# Mutating a helical minibinder against a bacterial FCP1 homology domain

The target was a bacterial FCP1 homology domain-containing protein: MKNNNQTEKMRISFDLDEVLFVSPKTHKIEKPPIFPFSVMYKERVRFGATELINKLQELGYEVWVYTSSYRTQSYIKKLFKLYHIRFDGIVNAQRHLAEVQRDNKTILPQKLPNRYRISLHIDDETIVCTLGQQYGYNTYQLNAQDDDWKEKIIERAAEIKKNLGN

The starting design was a 76-residue minibinder: SLEEELKAQKKELEKEHENFKDEREADLRKALAKSGLSDDKKAAVMKMFQQIRKEVREDFEEEWEDYEKEVKKRAQ

This is the structural model for those sequences.
Amino acid sequence: MKNNNQTEKMRISFDLDEVLFVSPKTHKIEKPPIFPFSVMYKERVRFGATELINKLQELGYEVWVYTSSYRTQSYIKKLFKLYHIRFDGIVNAQRHLAEVQRDNKTILPQKLPNRYRISLHIDDETIVCTLGQQYGYNTYQLNAQDDDWKEKIIERAAEIKKNLGN
Amino acid sequence: SLEEELKAQKKELEKEHENFKDEREADLRKALAKSGLSDDKKAAVMKMFQQIRKEVREDFEEEWEDYEKEVKKRAQ
């Protein structure tokens, strides 16, 4: 039985494009913000994201963004605030380049979640998820037709948390 | 040189950010033209957008300063 006396929460990260940001033409979306914010922030958020992220934080996880886009942390924070989502950390392309790739002579993956102590990364790209085995980070590969993604991610996170505790 | 590379990288990122924001501004102006809102309300919306643009620009400058310091520190 684990209690909240542990000093470090397990970190879970989400990609943005094709994971949290989806097209309303192909996916059910969260209610867009009211005009004019709906035009200022044209990205649309995958239906269920607010419930999932808030639930993960309620369960004691930190929730991060790990994106290869150059959107600033401020832009991401302001956008997701409209959906009542607060991330515990944000790795954008600038941060990744500075902290992961810049000082390494070897070309590293576009995402290296374990560098940020992220234990589970959610991504749609097969290459990112496959490289997790090589570089030692756990993944959940999200596909476009994953209607029960919330339940599956919660289950995967609990499985990983149990293994880290043991 | 490292200084020249950092200056070029910053300039390219600035260009990408400004193109993104210019596209969003154009979209917003188009939406306002079709909205039926009064001139006063249109001006208030544009003022809000420009304030957000300013805040995002300030955060970019802070992120860049932190990045630049770290890169220069490691080069020593």

Two binder helices lay across the site. One end offered the target's hydrophobic Phe35, Pro36, Phe37, Val39 and Met40, followed by its charged Lys42 and Glu43. The site continued past target Tyr70, Thr72, Tyr75 and Lys78 to the stretch from Asn92 to Asp103.

All structures were computed, and each mutation's effect was judged from a predicted score for the interface, not measured. Each step was compared with the parent sequence, the best design up to that point.

## Step 1: Tyr67 to Leu

Binder Tyr67, on the second helix, rested against target Ala98. Changing it to Leu greatly improved predicted binding, and the mutation was carried forward. Leu67 touched both target Leu97 and Ala98, suggesting that a compact aliphatic side chain suited this nonpolar patch. Distant hydrogen bonds also rearranged, so the benefit may not have been purely local.

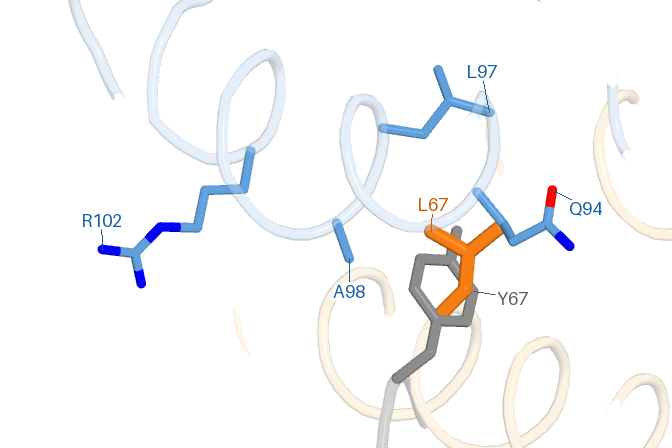
Tyr67 to Leu near target Leu97 and Ala98, with the old side chain gray, the new one orange and target residues blue. In every panel, a dashed line is a polar contact in that particular model; only those that persist from model to model count as bonds in the text.

## Step 2: Glu63 to Ala

On the second helix, binder Glu63 touched target Thr72 and hydrogen-bonded to Asn92, Gln94 and the Gln73 backbone. The Ala variant was far inferior by the score and could not be placed reliably on the target. A methyl group cannot accept hydrogen bonds, so the mutation probably removed a polar anchor.

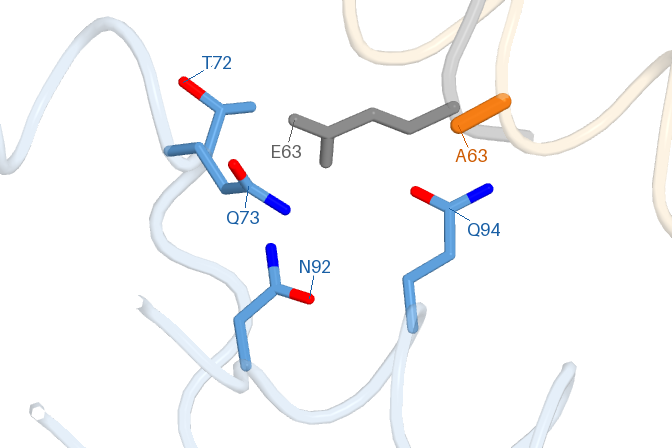
Glu63 to Ala beside target Thr72, Gln73, Asn92 and Gln94.

## Step 3: Leu28 to Phe and Leu32 to Ala

Both leucines sat on the binder's first helix, Leu28 against target Phe35, Val39 and Met40, and Leu32 against Phe35. Together the mutations were predicted to be very harmful. Phe28 met target Phe35 and Pro36 but lost Val39 and Met40, while Ala32 only grazed Phe35. The hydrophobic fit probably suffered, though neither mutation was tested alone.

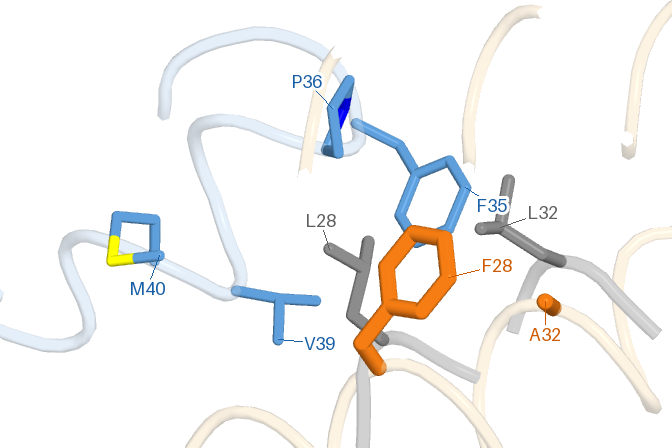
Leu28 to Phe and Leu32 to Ala with target Phe35, Pro36, Val39 and Met40.

## Step 4: Arg74 to Lys

Near the end of the second helix, binder Arg74 lay against target Arg102 and hydrogen-bonded to its backbone despite their like charges. With Lys, predicted binding fell sharply. The new side chain stayed close but lost the hydrogen bond, plausibly keeping the repulsion without the compensation.

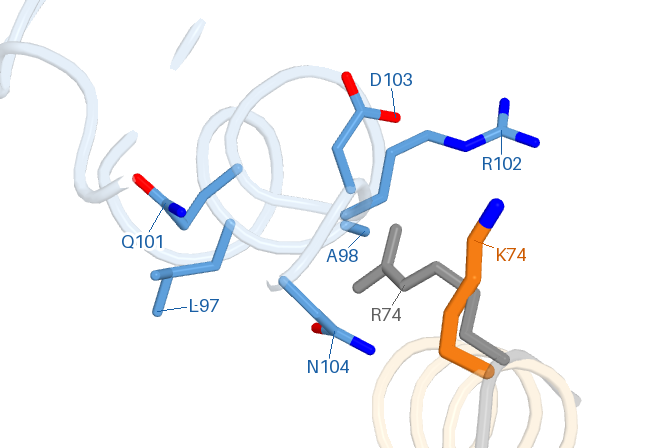
Arg74 to Lys near target Gln101, Arg102 and Asp103.

## Step 5: Glu55 to Gln and Arg74 to Ile

Binder Glu55, midway along the second helix, formed a salt bridge with target Lys78, while Arg74 held the target's Arg102 backbone. The double mutant scored far below the parent sequence, and its position on the target was uncertain. Gln lacks the charge for the salt bridge and Ile has no side-chain hydrogen-bond donor, but their effects could not be separated.

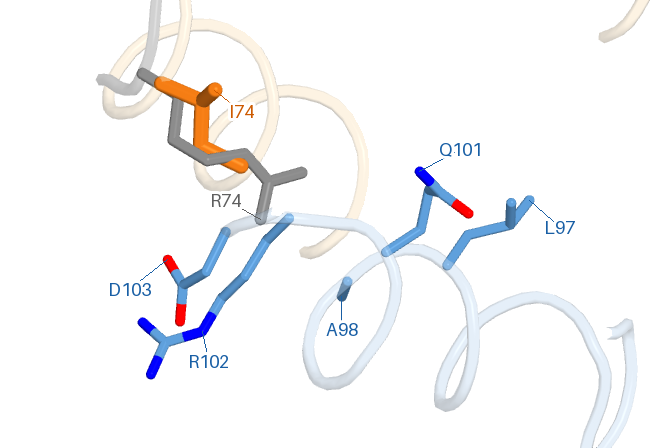
Arg74 to Ile near target Arg102, with the variant laid onto the parent sequence's pose.

## Step 6: Glu55 to Tyr

Here binder Glu55, the partner of target Lys78, was changed alone. Tyr was predicted to be very harmful, leaving no dependable binding arrangement. Loss of the charge pair in this parent sequence, the bulk of the ring, or both could have been responsible.

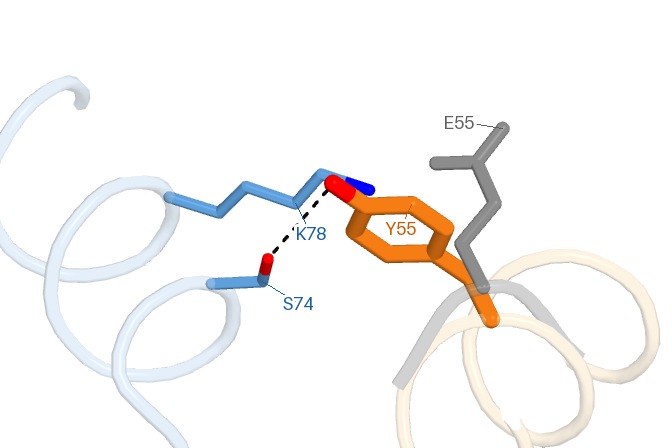
Tyr in place of Glu55, near target Ser74 and Lys78.

## Step 7: Glu55 to Lys

This mutation reversed the binder's charge opposite target Lys78. Predicted binding was greatly reduced, again without a trustworthy placement. Two facing lysines would be expected to repel. Glu55 stayed.

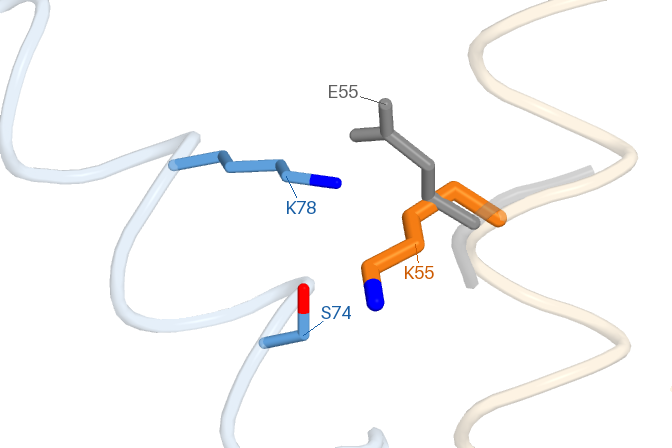
Glu55 to Lys beside target Ser74 and Lys78.

## Step 8: Leu13 to Pro

Binder Leu13, on the first helix, leaned on target Tyr70. Pro left the score essentially unchanged and was not adopted. It still touched Tyr70, although binder Gln9 lost its hydrogen bond to that residue. The contact apparently did not require Leu, but proline usually destabilizes helices, a cost that an interface prediction may miss.

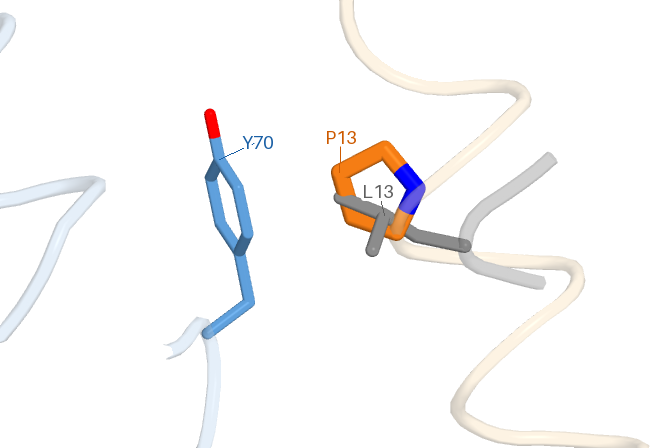
Leu13 to Pro next to target Tyr70.

## Step 9: Asp27 to Trp

Binder Asp27, on the first helix, only brushed target Val39 in the parent sequence. The Trp variant was markedly inferior by the score, with no reliable docking. So faint a contact did not explain the loss. Perhaps the ring was too large, or the charge mattered, since Asp27 paired with target Lys42 in several other models.

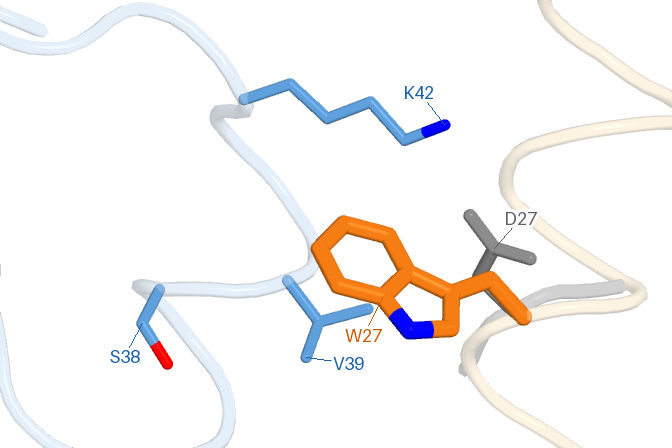
Asp27 to Trp near target Ser38, Val39 and Lys42.

## Step 10: Met48 to Glu

Binder Met48, on the second helix, nestled against target Phe37. Substituting Glu severely reduced predicted binding and left the complex poorly defined. Pressing a carboxylate against a hydrophobic surface strips away its water without supplying a partner, a likely reason for the drop.

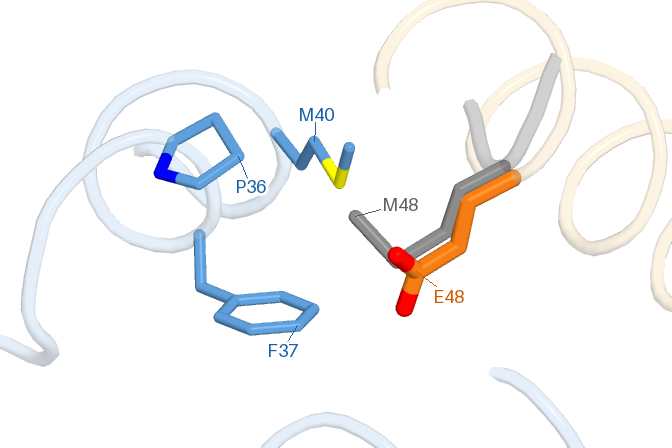
Met48 to Glu among target Pro36, Phe37 and Met40.

## Step 11: Gln9 to Leu and Arg74 to Tyr

Binder Gln9, early in the first helix, hydrogen-bonded to target Tyr70, and Arg74 to the target's Arg102 backbone. This pair of mutations was predicted to be strongly harmful. Leu9 hardly reached Tyr70, while Tyr74 hydrogen-bonded to Arg102 but no longer to its backbone. Either change could have been responsible, though every replacement of Arg74 so far had accompanied a large loss.

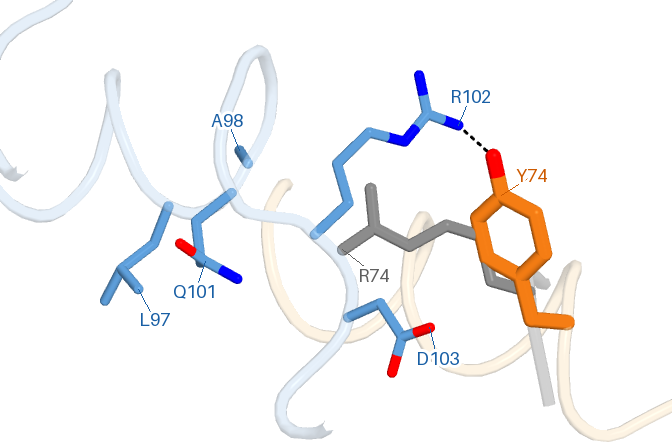
Arg74 to Tyr near target Gln101, Arg102 and Asp103.

## Step 12: Ile52 to Trp

From the second helix, binder Ile52 made only glancing contact with target Phe37, Met40, Tyr41 and Lys78. Trp proved superior by the score and joined Leu67 in the parent sequence. It packed against target Met40 and Tyr41 and hydrogen-bonded to Tyr41, probably filling space that Ile had left open. The binder also shifted: its Leu6 reached target Leu97, and its Arg24 regained a salt bridge with target Glu43.

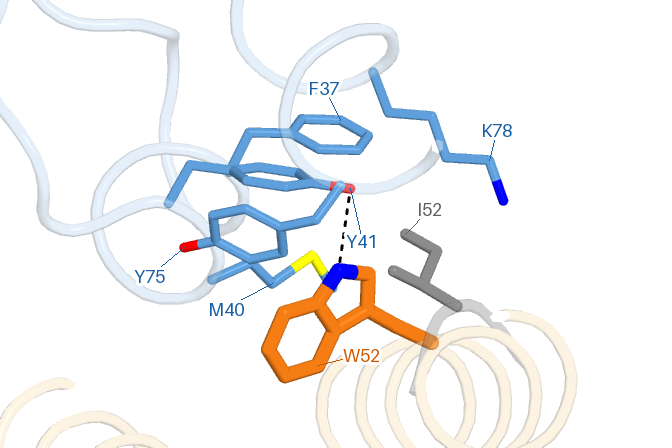
Ile52 to Trp among target Phe37, Met40, Tyr41 and Lys78.

## Step 13: Gln9 to Ala

Binder Gln9 now lay against target Tyr70 without a hydrogen bond. Shortening it to Ala reduced predicted binding. Ala9 made no consistent target contact, suggesting that Gln's reach was useful, as the weak contact of Leu9 had also hinted.

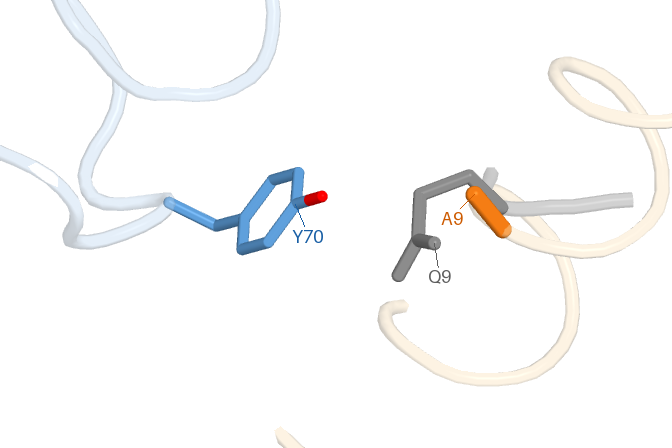
Gln9 to Ala near target Tyr70.

## Step 14: Trp64 to Ser

Binder Trp64, on the second helix, rested on target Gln94. Ser was predicted to be harmless, but without a gain it was not kept. It scarcely touched Gln94, and several other contacts disappeared, while binder Leu2 and Glu5 found new ones with target Lys105 or Ile107. The ring was apparently dispensable, or those gains offset its loss.

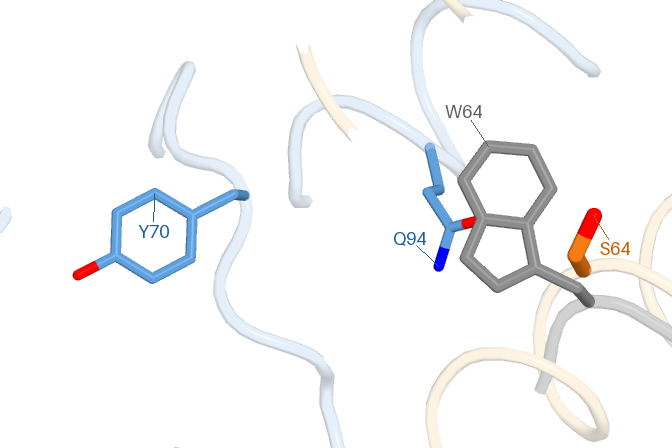
Trp64 to Ser near target Tyr70 and Gln94.

## Step 15: Glu5 to Arg and Leu13 to Ala

On the binder's first helix, Glu5 touched target Leu97 and Leu13 touched target Tyr70. Predicted binding improved, and both mutations were carried forward. Arg5 kept the Leu97 contact, reached target Asp103 and hydrogen-bonded to the backbone of Arg102 and Asn104. Ala13 still met target Tyr70, which gained a hydrogen bond from binder Glu12. A long, positive donor plausibly suited that target loop, and Ala may have made room around Tyr70, but neither mutation was isolated.

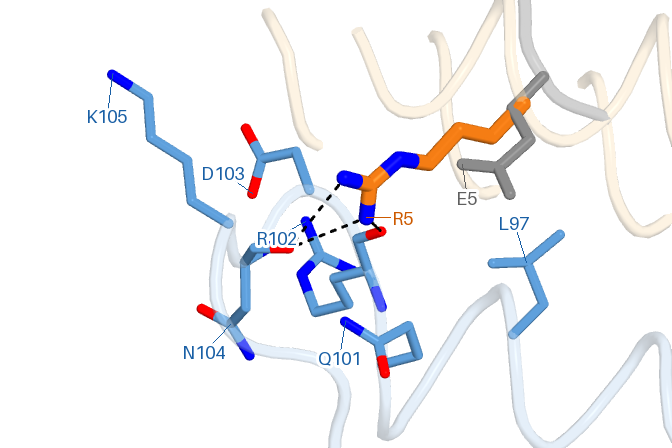
Glu5 to Arg beside target Leu97, Arg102, Asp103 and Asn104.

## Step 16: Glu55 to Gln

In this parent sequence, binder Glu55 only skimmed target Lys78. Changing it to Gln made no appreciable difference to predicted binding, so Glu remained. Gln55 was equally loose, and target Lys78 already had a salt bridge with binder Asp59. The need for Glu55 may therefore have depended on the earlier pose, or Gln may simply have been gentler than Tyr or Lys.

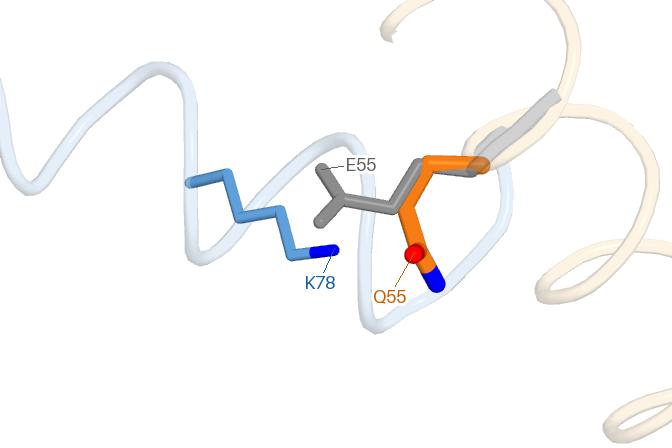
Glu55 to Gln near target Lys78.

## The resulting design

The best design combined Tyr67 to Leu, Ile52 to Trp, Glu5 to Arg and Leu13 to Ala. It was far superior to the start by the score, and its interface was predicted with confidence.

Its sequence was: SLEERLKAQKKEAEKEHENFKDEREADLRKALAKSGLSDDKKAAVMKMFQQWRKEVREDFEEEWEDLEKEVKKRAQ

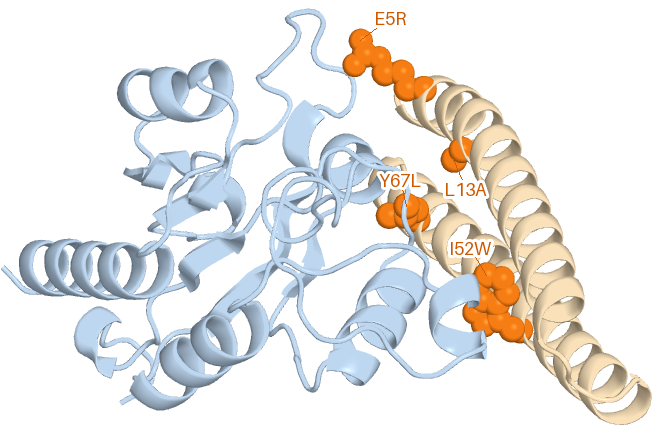
The final complex, with the target pale blue, the binder pale orange and side chains that differ from the start as orange spheres.

## What this target wants from a binder

The predictions favored hydrophobic cover for the target surface from Phe35 to Tyr41, supplied by binder Leu28, Leu32, Met48 and especially the large aromatic Trp52. They also favored Leu over Tyr at binder position 67.

Among polar contacts, they favored binder Glu63 as a hydrogen-bond acceptor for target Gln73, Asn92 and Gln94, and Gln9 for its reach to target Tyr70. Binder Arg5, introduced with Ala13, engaged the backbone of the target loop around Arg102. Binder Arg24 and Asp27 complemented target Glu43 and Lys42. Arg was preferred at binder position 74, although its hydrogen bond was absent from the final model.

The predictions disfavored shortening binder Glu63 or Gln9, placing a negative charge at position 48 or Trp at 27, and combining Phe28 with Ala32. Tyr and Lys at position 55 fared badly while that residue paired with target Lys78. Binder positions 13 and 64 appeared more forgiving, as did Gln at 55 once its salt bridge was gone.